# Mutating a minibinder against FeoA

The target was the iron transporter FeoA from Thermotogota.

Target sequence: MMKLSEAPIGTTVEVTRLNLPPDVESKILSLGFVPGTRVEVVKEAPLGDPRVYRVMGKMVTLRKEEAEGIEVIPVESVVPLSLAKPGEIYEVVRFLGGGMFLMRMRNFGINIGTRVRVLSNFRGVSLKINGRIARLGHGMAGKILVRRIGR

Starting binder sequence: MVLERVVYEYELPEGKVTLTAEIIEREGADVPSVRLSVKLGDEVREEEFTMSLDDKRDPDFLRAMMLILLDD

Modelled complex:
């Protein structure tokens, strides 16, 4: 079971269960985090706490300890590259970085629609791109959202 | 309707940042909204969030929210 606090930025999940003290649970329900509801993970503070979510059309902030009490499942096939599996082929769908990050990815030959094969995913991600091998740190790989397209 | 307004100032390497937090009561809403406005130099960024009232009085939480608003 995945916790909302663990859901990658830029993904959409569905609430399955709340595991919180009754008074906290009541507040979380009133904010829109009801089982069956879809939640988009929008942004986070530099240290990962708090995070901003979109739920029922509203931007809602939660502390990490609150989000840890919300169980979710993914509702999209898009994942961060940092979670991609070795031996599989992915297509880049979206970046979670600003202009400097985009320029950096361009220098790696990584753009929206670029197809990459994951060679390893241990202490960073090694990729095969157009016959070349590139290595990205976990932080950078976590800002590249991809969709699996094959093996 | 603005029920409360609080102003915080922060010092960053880029300069002084002013964070204004306004608690807004809206018709039909179960939970009040908070409009955060961040000013750095000539830049102003503003966004409305739903958050608990206890969080709006936590300077560390609001500093984290200020950093979220300044991030592109």
């Amino acid at each position: 079971m995945m916790k909302l606090s663990e859901a990658p930025i830029g993904t959409t999940v569905e609430v399955t269960r709340l595991n919180l003290p009754p008074d906290v649970e009541s507040k979380i329900l009133s904010l829109g985090f009801v089982p069956g509801t879809r939640v988009e993970v929008v942004k986070e503070a530099p240290l990962g706490d708090p995070r901003v979510y979109r739920v029922m059309g509203k931007m809602v902030t939660l502390r990490k300890e609150e989000a840890e009490g919300i169980e979710v499942i993914p509702v999209e096939s898009v994942v961060p590259l940092s979670l991609a599996k070795p031996g599989e082929i992915y297509e880049v769908v979206r970046f979670l970085g600003g202009g400097m990050f985009l320029m950096r990815m361009r220098n790696f030959g990584i753009n929206i629609g670029t197809r990459v094969r994951v060679l390893s995913n241990f202490r960073g991600v090694s990729l095969k791109i157009n016959g070349r091998i590139a290595r990205l740190g976990h932080g950078m790989a976590g800002k590249i959202l991809v969709r699996r397209i094959g093996r | 309707m603005v029920l409360e307004r609080v102003v915080y100032e922060y010092e960053l390497p880029e300069g002084k940042v002013t964070l204004t937090a306004e608690i807004i009561e809206r018709e039909g809403a179960d939970v009040p909204s908070v409009r955060l406005s961040v000013k750095l130099g000539d830049e102003v960024r503003e966004e409305e969030f739903t958050m608990s009232l206890d969080d709006k009085r936590d300077p560390d939480f609001l500093r984290a929210m200020m950093l979220i608003l300044l991030d592109d």

All structures and binding effects described here are model predictions, and experiments might show otherwise.

## 1. Variant I68M

Ile68, in the binder's second helix, lay against the target's Lys43, Glu44, Ala45 and Val52. Applied to the starting design, I68M was predicted to favor binding, and the variant became the baseline, the best design so far.

Methionine touched the same residues, while the contact with the target's Pro50 passed from binder Ala64 to Met65. A flexible, unbranched side chain may have fitted this patch more easily than isoleucine.

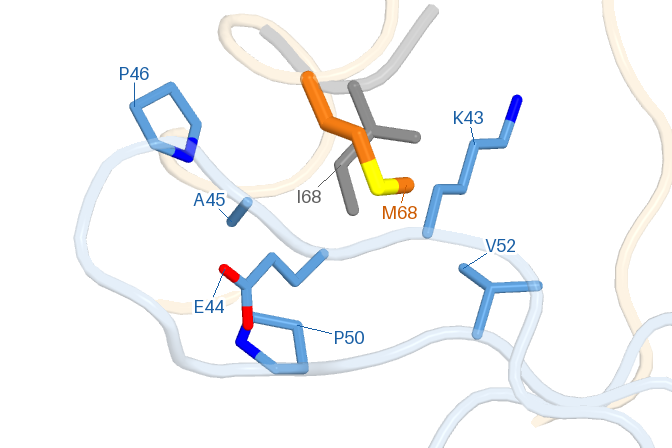
I68M near the target's Lys43, Glu44, Ala45 and Val52, with the old side chain gray, the new one orange and target residues blue. The close-ups each come from a single predicted structure, whose polar contacts are dashed; a bond that most other predictions lack is treated as absent in the text.

## 2. Variant A64G

Ala64, in the same helix, only grazed the target loop residues Ala45, Pro46, Asp49 and Pro50. With A64G introduced, the computed verdict for binding was impairment, and the baseline stood.

Glycine made the same faint contacts. Its greater backbone freedom probably made the helix less stable.

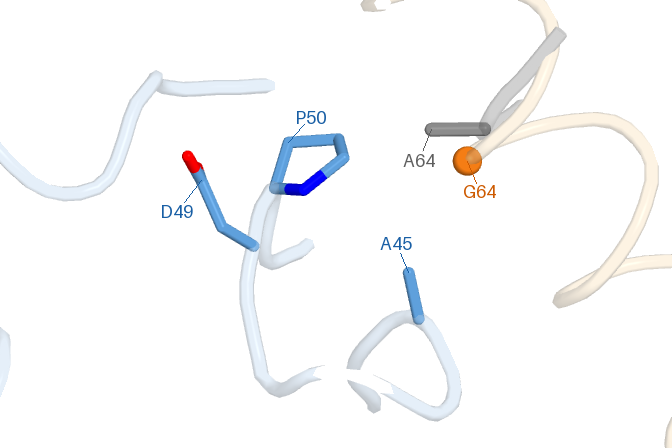
A64G near the target's Ala45, Asp49 and Pro50.

## 3. Variant T50V/D55N

Thr50, in the binder's fourth strand, touched the target's Val60 and made backbone hydrogen bonds to Met59 and Thr61. Asp55, in the first helix, formed a salt bridge with the target's Arg63 but sat near the like-charged Glu66. T50V/D55N left the modelled hold on the target tighter, and both mutations were carried forward.

Val50 kept those interactions and also reached Lys58, while Asn55 hydrogen-bonded to both Arg63 and Glu66. Binder Asp54 gained a salt bridge with the target's Lys27, and binder Phe61 replaced Met51 against the target's Thr61. Valine suits a strand, and a neutral amide can pair with either charge, but neither mutation could be credited separately.

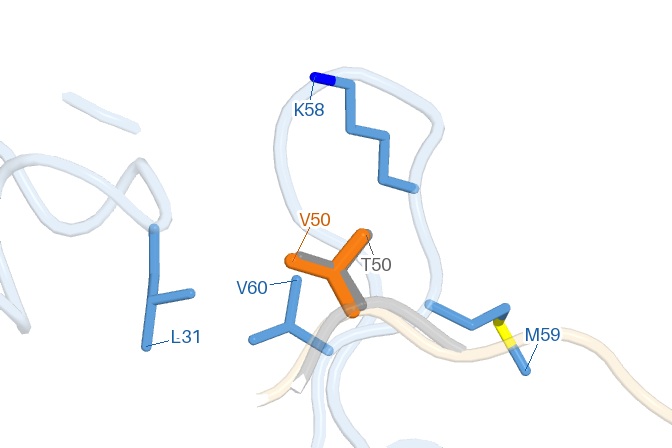
T50V near the target's Leu31, Lys58, Met59 and Val60.

## 4. Variant N55E

The binder's Asn55 linked the target's Arg63 and Glu66. The computed reading of N55E was a probable loss in affinity, so asparagine stayed.

Glu55 formed a salt bridge with Arg63, and binder Ser52 took over the hydrogen bond to Glu66. However, Val50 lost the target's Val60, and Asp54 lost Lys27. Returning a negative charge to this mixed site, on a longer side chain, may have unsettled the neighboring contacts.

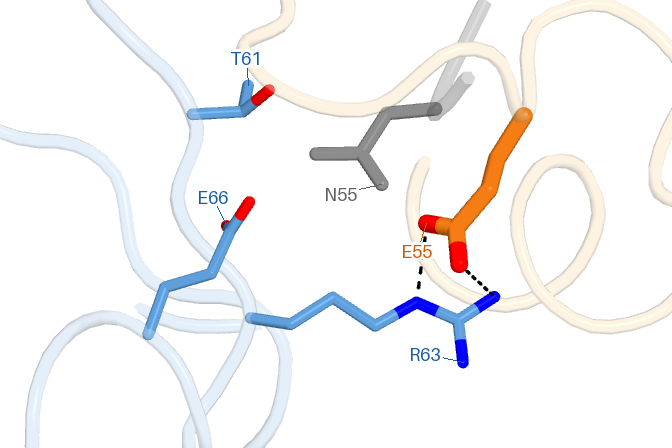
N55E near the target's Thr61, Arg63 and Glu66.

## 5. Variant R26Q

Arg26, in the binder's second strand, had no lasting contact with the target. R26Q was predicted to be binding-neutral and was not retained.

Glutamine found no partner either, so the charge appeared dispensable. Binder Phe61 slipped off the target's Thr61 at no evident cost.

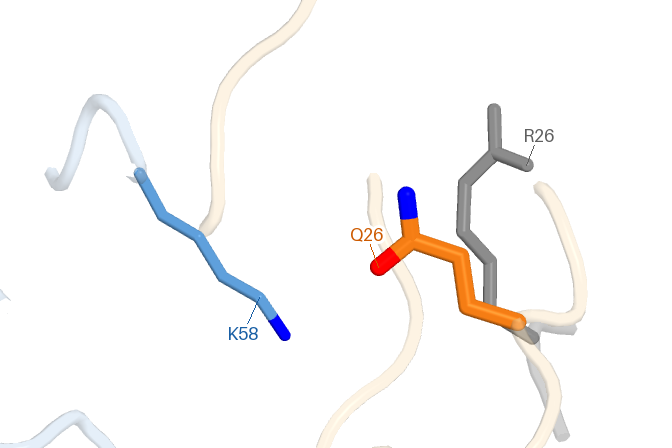
R26Q near the target's Lys58.

## 6. Variant F49Y/F61S

Phe49, in the binder's fourth strand, rested on the target's Val52 and Thr61, and Phe61, in the second helix, covered Pro50, Thr61 and Arg63. For F49Y/F61S the predicted verdict was severe impairment, and the baseline was kept.

Tyr49 retained its partners and added Met59. Ser61 offered only a hydrogen bond to Arg63, while binder Asn55 lost its own bond to that residue. Removing the ring at position 61 plausibly left a gap, although the tyrosine may have shared the blame.

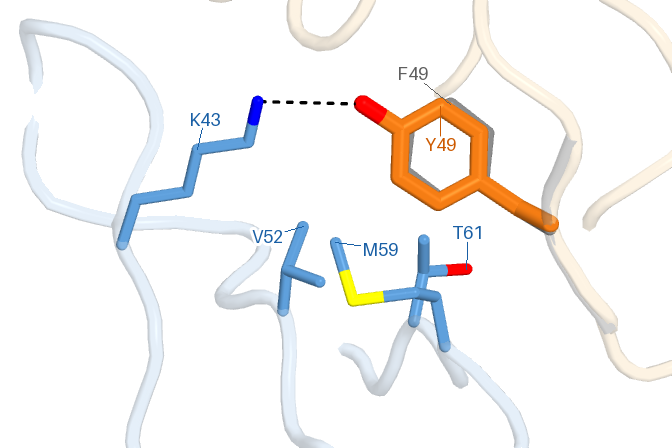
F49Y near the target's Lys43, Val52, Met59 and Thr61.

## 7. Variant V38A

Val38, in the binder's third strand, made no steady contact with the target. V38A left the predicted hold essentially as it was, and valine remained.

Alanine also stayed clear of the target, and the binder apparently tolerated the smaller side chain.

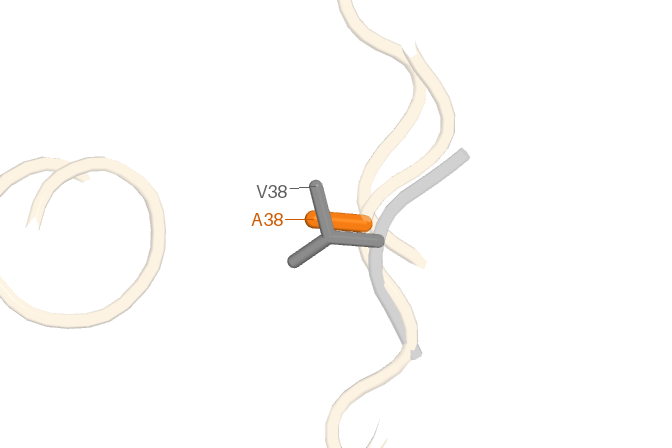
V38A, with no target residue close enough to be drawn.

## 8. Variant S52D

Ser52, in the binder's fourth strand, brushed the target's Leu31 and Glu66. S52D was modelled as a likely loss in affinity and was set aside.

Aspartate gained a salt bridge with Lys27 but lay close to Glu66. Binder Asn55 lost its hydrogen bond to Glu66, and Phe61 left the target's Thr61. Repulsion between the acids probably outweighed the new attraction.

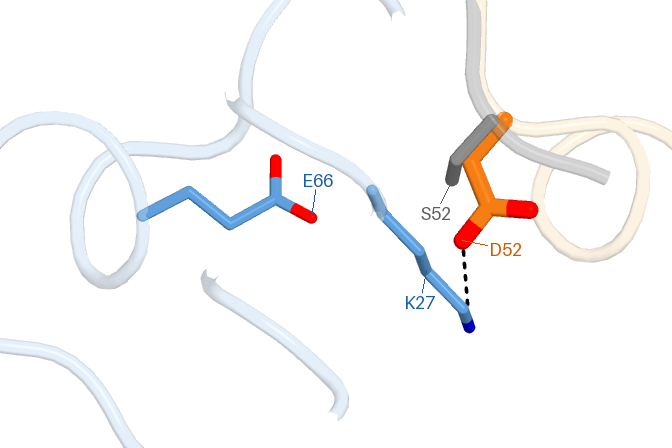
S52D near the target's Lys27 and Glu66.

## 9. Variant E47V/D54W

The binder's Glu47, in the fourth strand, and Asp54, in the first helix, formed salt bridges with the target's Lys43 and Lys27, respectively. E47V/D54W was predicted to disfavor binding strongly, and the baseline stood.

The variant could not be placed reliably on the target, so its contacts were unknown. Hydrophobic residues cannot supply either salt bridge, a plausible cause, but the two effects could not be separated.

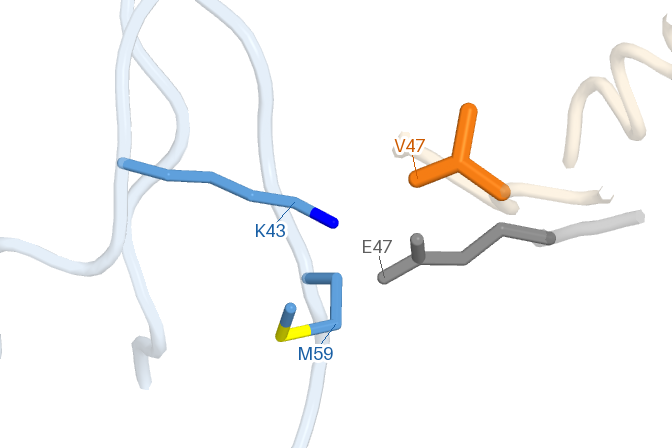
E47V near the target's Lys43 and Met59, with the variant superimposed on the baseline's pose.

## 10. Variant E48F

Glu48, in the binder's fourth strand, had only a glancing contact with the target's Met59. With E48F, the modelled verdict was impairment, and glutamate was kept.

The ring came no more firmly against Met59, and binder Phe61 lost the target's Thr61. That loss had been harmless in variant 5, so the contacts did not explain the result.

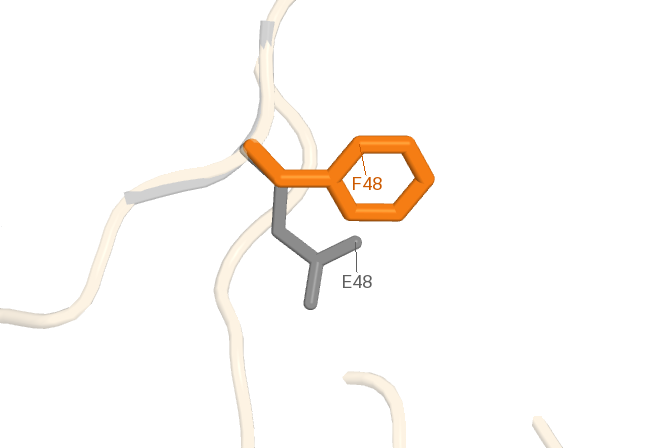
E48F, with no target residue close enough to be drawn.

## 11. Variant M68R

The binder's Met68 lay against the target's Lys43, Glu44, Ala45 and Val52. M68R left the predicted hold far looser and was discarded.

No dependable binding arrangement emerged. The site, which had accepted isoleucine and methionine, probably could not accommodate a positive charge between Lys43 and nonpolar residues.

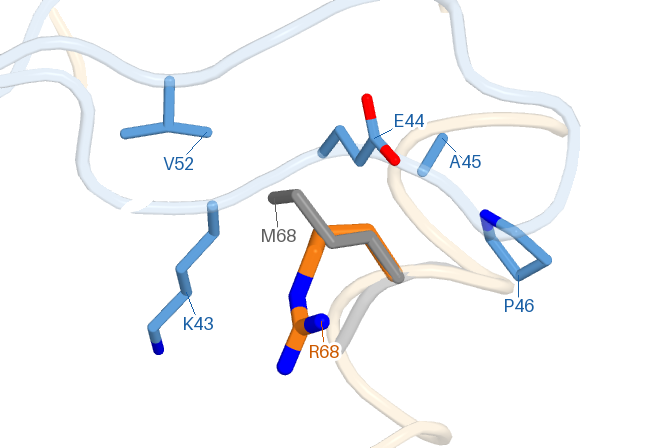
M68R near the target's Lys43, Glu44, Ala45, Pro46 and Val52.

## 12. Variant M68K

M68K replaced the same methionine, beside the target's Lys43 and Val52, with lysine. The computed reading was a large probable loss in affinity, and Met68 stayed.

The binder's position was again uncertain. Lysine is unbranched and flexible like methionine, which suggested that charge mattered more than shape here, despite the nearby Glu44 of the target.

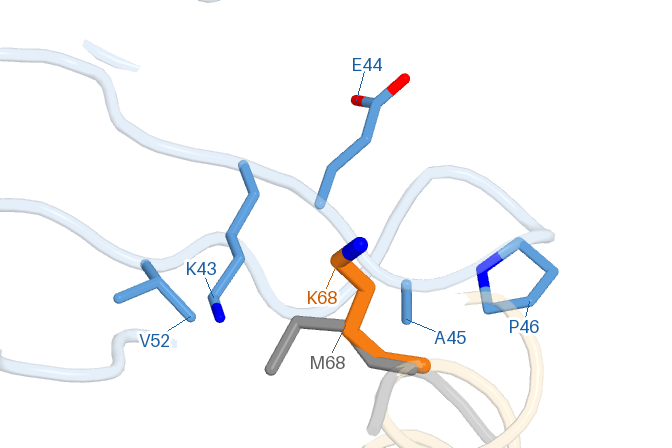
M68K near the target's Lys43, Glu44, Ala45, Pro46 and Val52.

## 13. Variant F49Y/D54Y

The binder's Phe49 contacted the target's Val52 and Thr61, and Asp54 paired with Lys27. Applied to the baseline, F49Y/D54Y was predicted to disfavor binding and was not adopted.

Tyr49 again added Met59, while Tyr54 merely skimmed Lys27. The missing salt bridge was a reasonable suspect, but F49Y was never tested alone, and its hydroxyl could also have carried a cost.

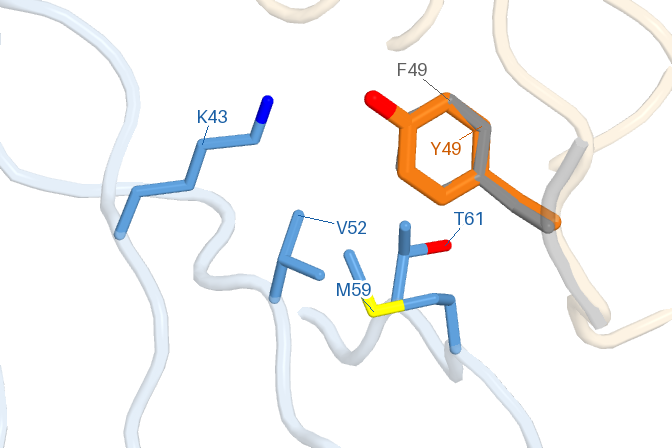
F49Y near the target's Lys43, Val52, Met59 and Thr61.

## 14. Variant E47R

The binder's Glu47 formed a salt bridge with the target's Lys43. With E47R introduced, the computed verdict was severe impairment, so glutamate remained.

The prediction did not settle on a trustworthy complex. Reversing the charge presumably turned attraction into repulsion. Together with variant 9, this pointed to a need for an acid opposite Lys43.

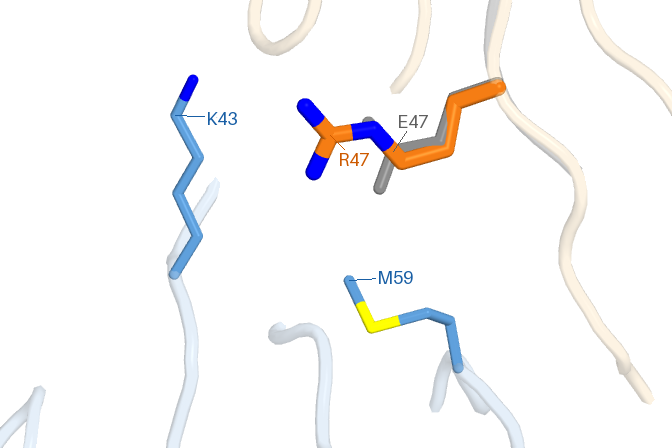
E47R near the target's Lys43 and Met59.

## 15. Variant F49L

The ring of binder Phe49 spanned the target's Val52 and Thr61. F49L left the modelled hold much looser, and the baseline was unchanged.

Leucine touched Val52 and Met59 but not Thr61, which binder Met51 now contacted. Binder Asn55 also lost its hydrogen bond to Glu66. Hydrophobicity alone seemed insufficient, and a broad, flat ring probably fitted the target's strands better.

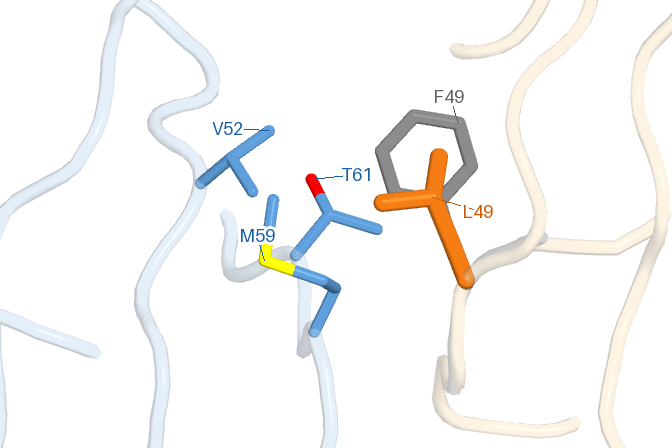
F49L near the target's Val52, Met59 and Thr61.

## 16. Variant D30R

Asp30, in a binder loop, had no persistent partner on the target. D30R was computed to make probably no real difference to affinity and was not kept.

Arginine remained unpaired too, which likely explained why this charge reversal mattered so little.

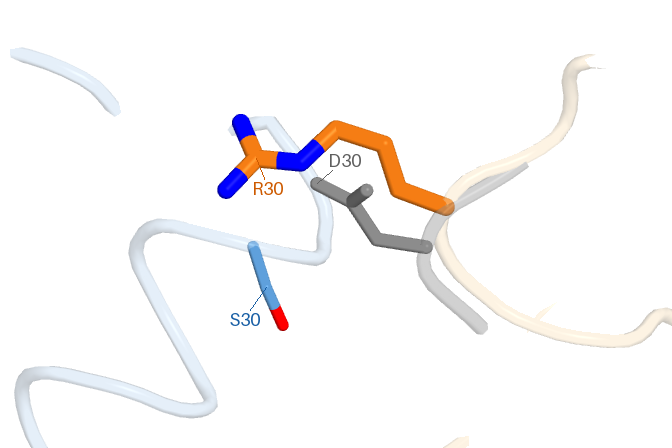
D30R near the target's Ser30.

## 17. Variant P32A

Pro32, in the binder's third strand, made no regular contact with the target. P32A was predicted to favor binding strongly, and the variant became the baseline.

Alanine did not engage the target either, but binder Glu27 gained a salt bridge with the target's Lys58. Proline restricts the backbone and lacks an amide hydrogen, so replacing it may have regularized the sheet and repositioned the adjacent strand.

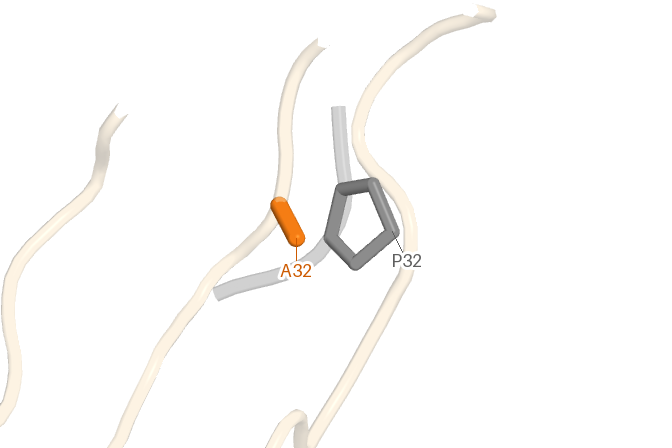
P32A, with no target residue close enough to be drawn.

## 18. Variant D30E/A64G

The binder's loop residue Asp30 had no steady partner, and Ala64 lightly touched the target loop around Pro50. For D30E/A64G the predicted verdict was impairment, and the baseline stood.

Glu30 reached the target's Lys27, while Gly64 kept the faint loop contacts. A64G alone had been unfavorable in variant 2, making it the likelier cause, though D30E was not tested separately.

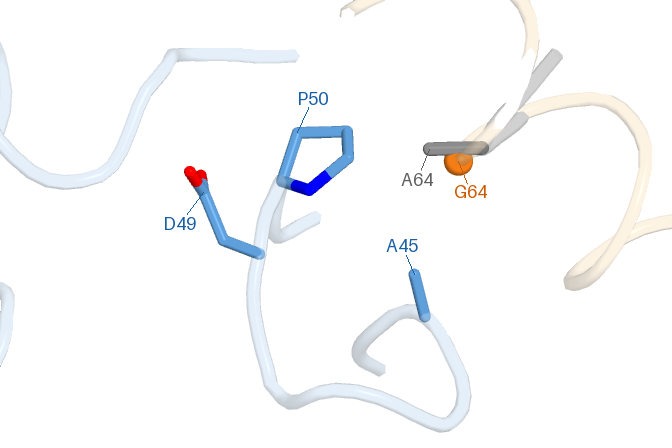
A64G near the target's Ala45, Asp49 and Pro50.

## What the target wants from a binder

The best design was variant 17, carrying P32A/T50V/D55N/I68M. It was predicted to bind far better than the starting design, with a confidently modelled interface.

Final binder sequence: MVLERVVYEYELPEGKVTLTAEIIEREGADVASVRLSVKLGDEVREEEFVMSLDNKRDPDFLRAMMLMLLDD

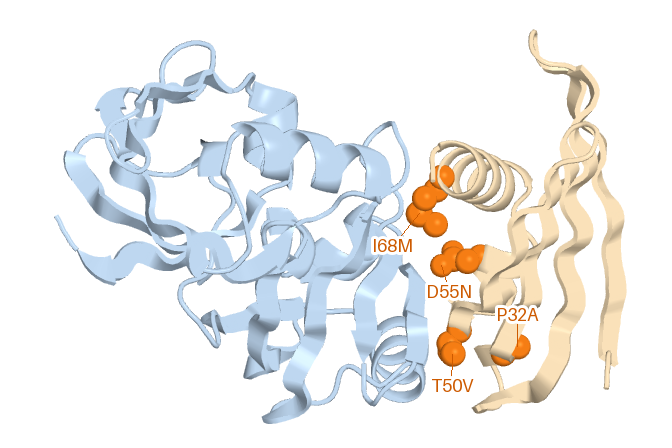
The final complex, with the target pale blue, the binder pale orange and the side chains that differ from the start as orange spheres.

The predictions favored a binder strand paired with the target's Met59 and Thr61 through the backbone of Val50, with nonpolar side chains around it. Phenylalanine suited binder position 49, over the target's Val52 and Thr61, and the best design kept another at 61, against Pro50 and Arg63. Position 68 favored a flexible, uncharged methionine. Binder Val31, Met65 and Leu67 added contacts but were never varied.

Around this core, the best design set binder acids against target bases: Glu47 with Lys43, Asp54 with Lys27, Asp58 with Arg63 and Glu27 with Lys58. The evidence was strongest for Glu47. Near the target's Glu66, the predictions preferred neutral polar residues, Ser52 and Asn55, even where an acid could form a salt bridge.

They disfavored positive charge at binder positions 47 and 68, acids at 52 and 55, leucine at 49 and phenylalanine at 48. Backbone preferences also appeared to matter, since alanine was favored over both proline in the strand at 32 and glycine in the helix at 64, although neither position pressed on the target.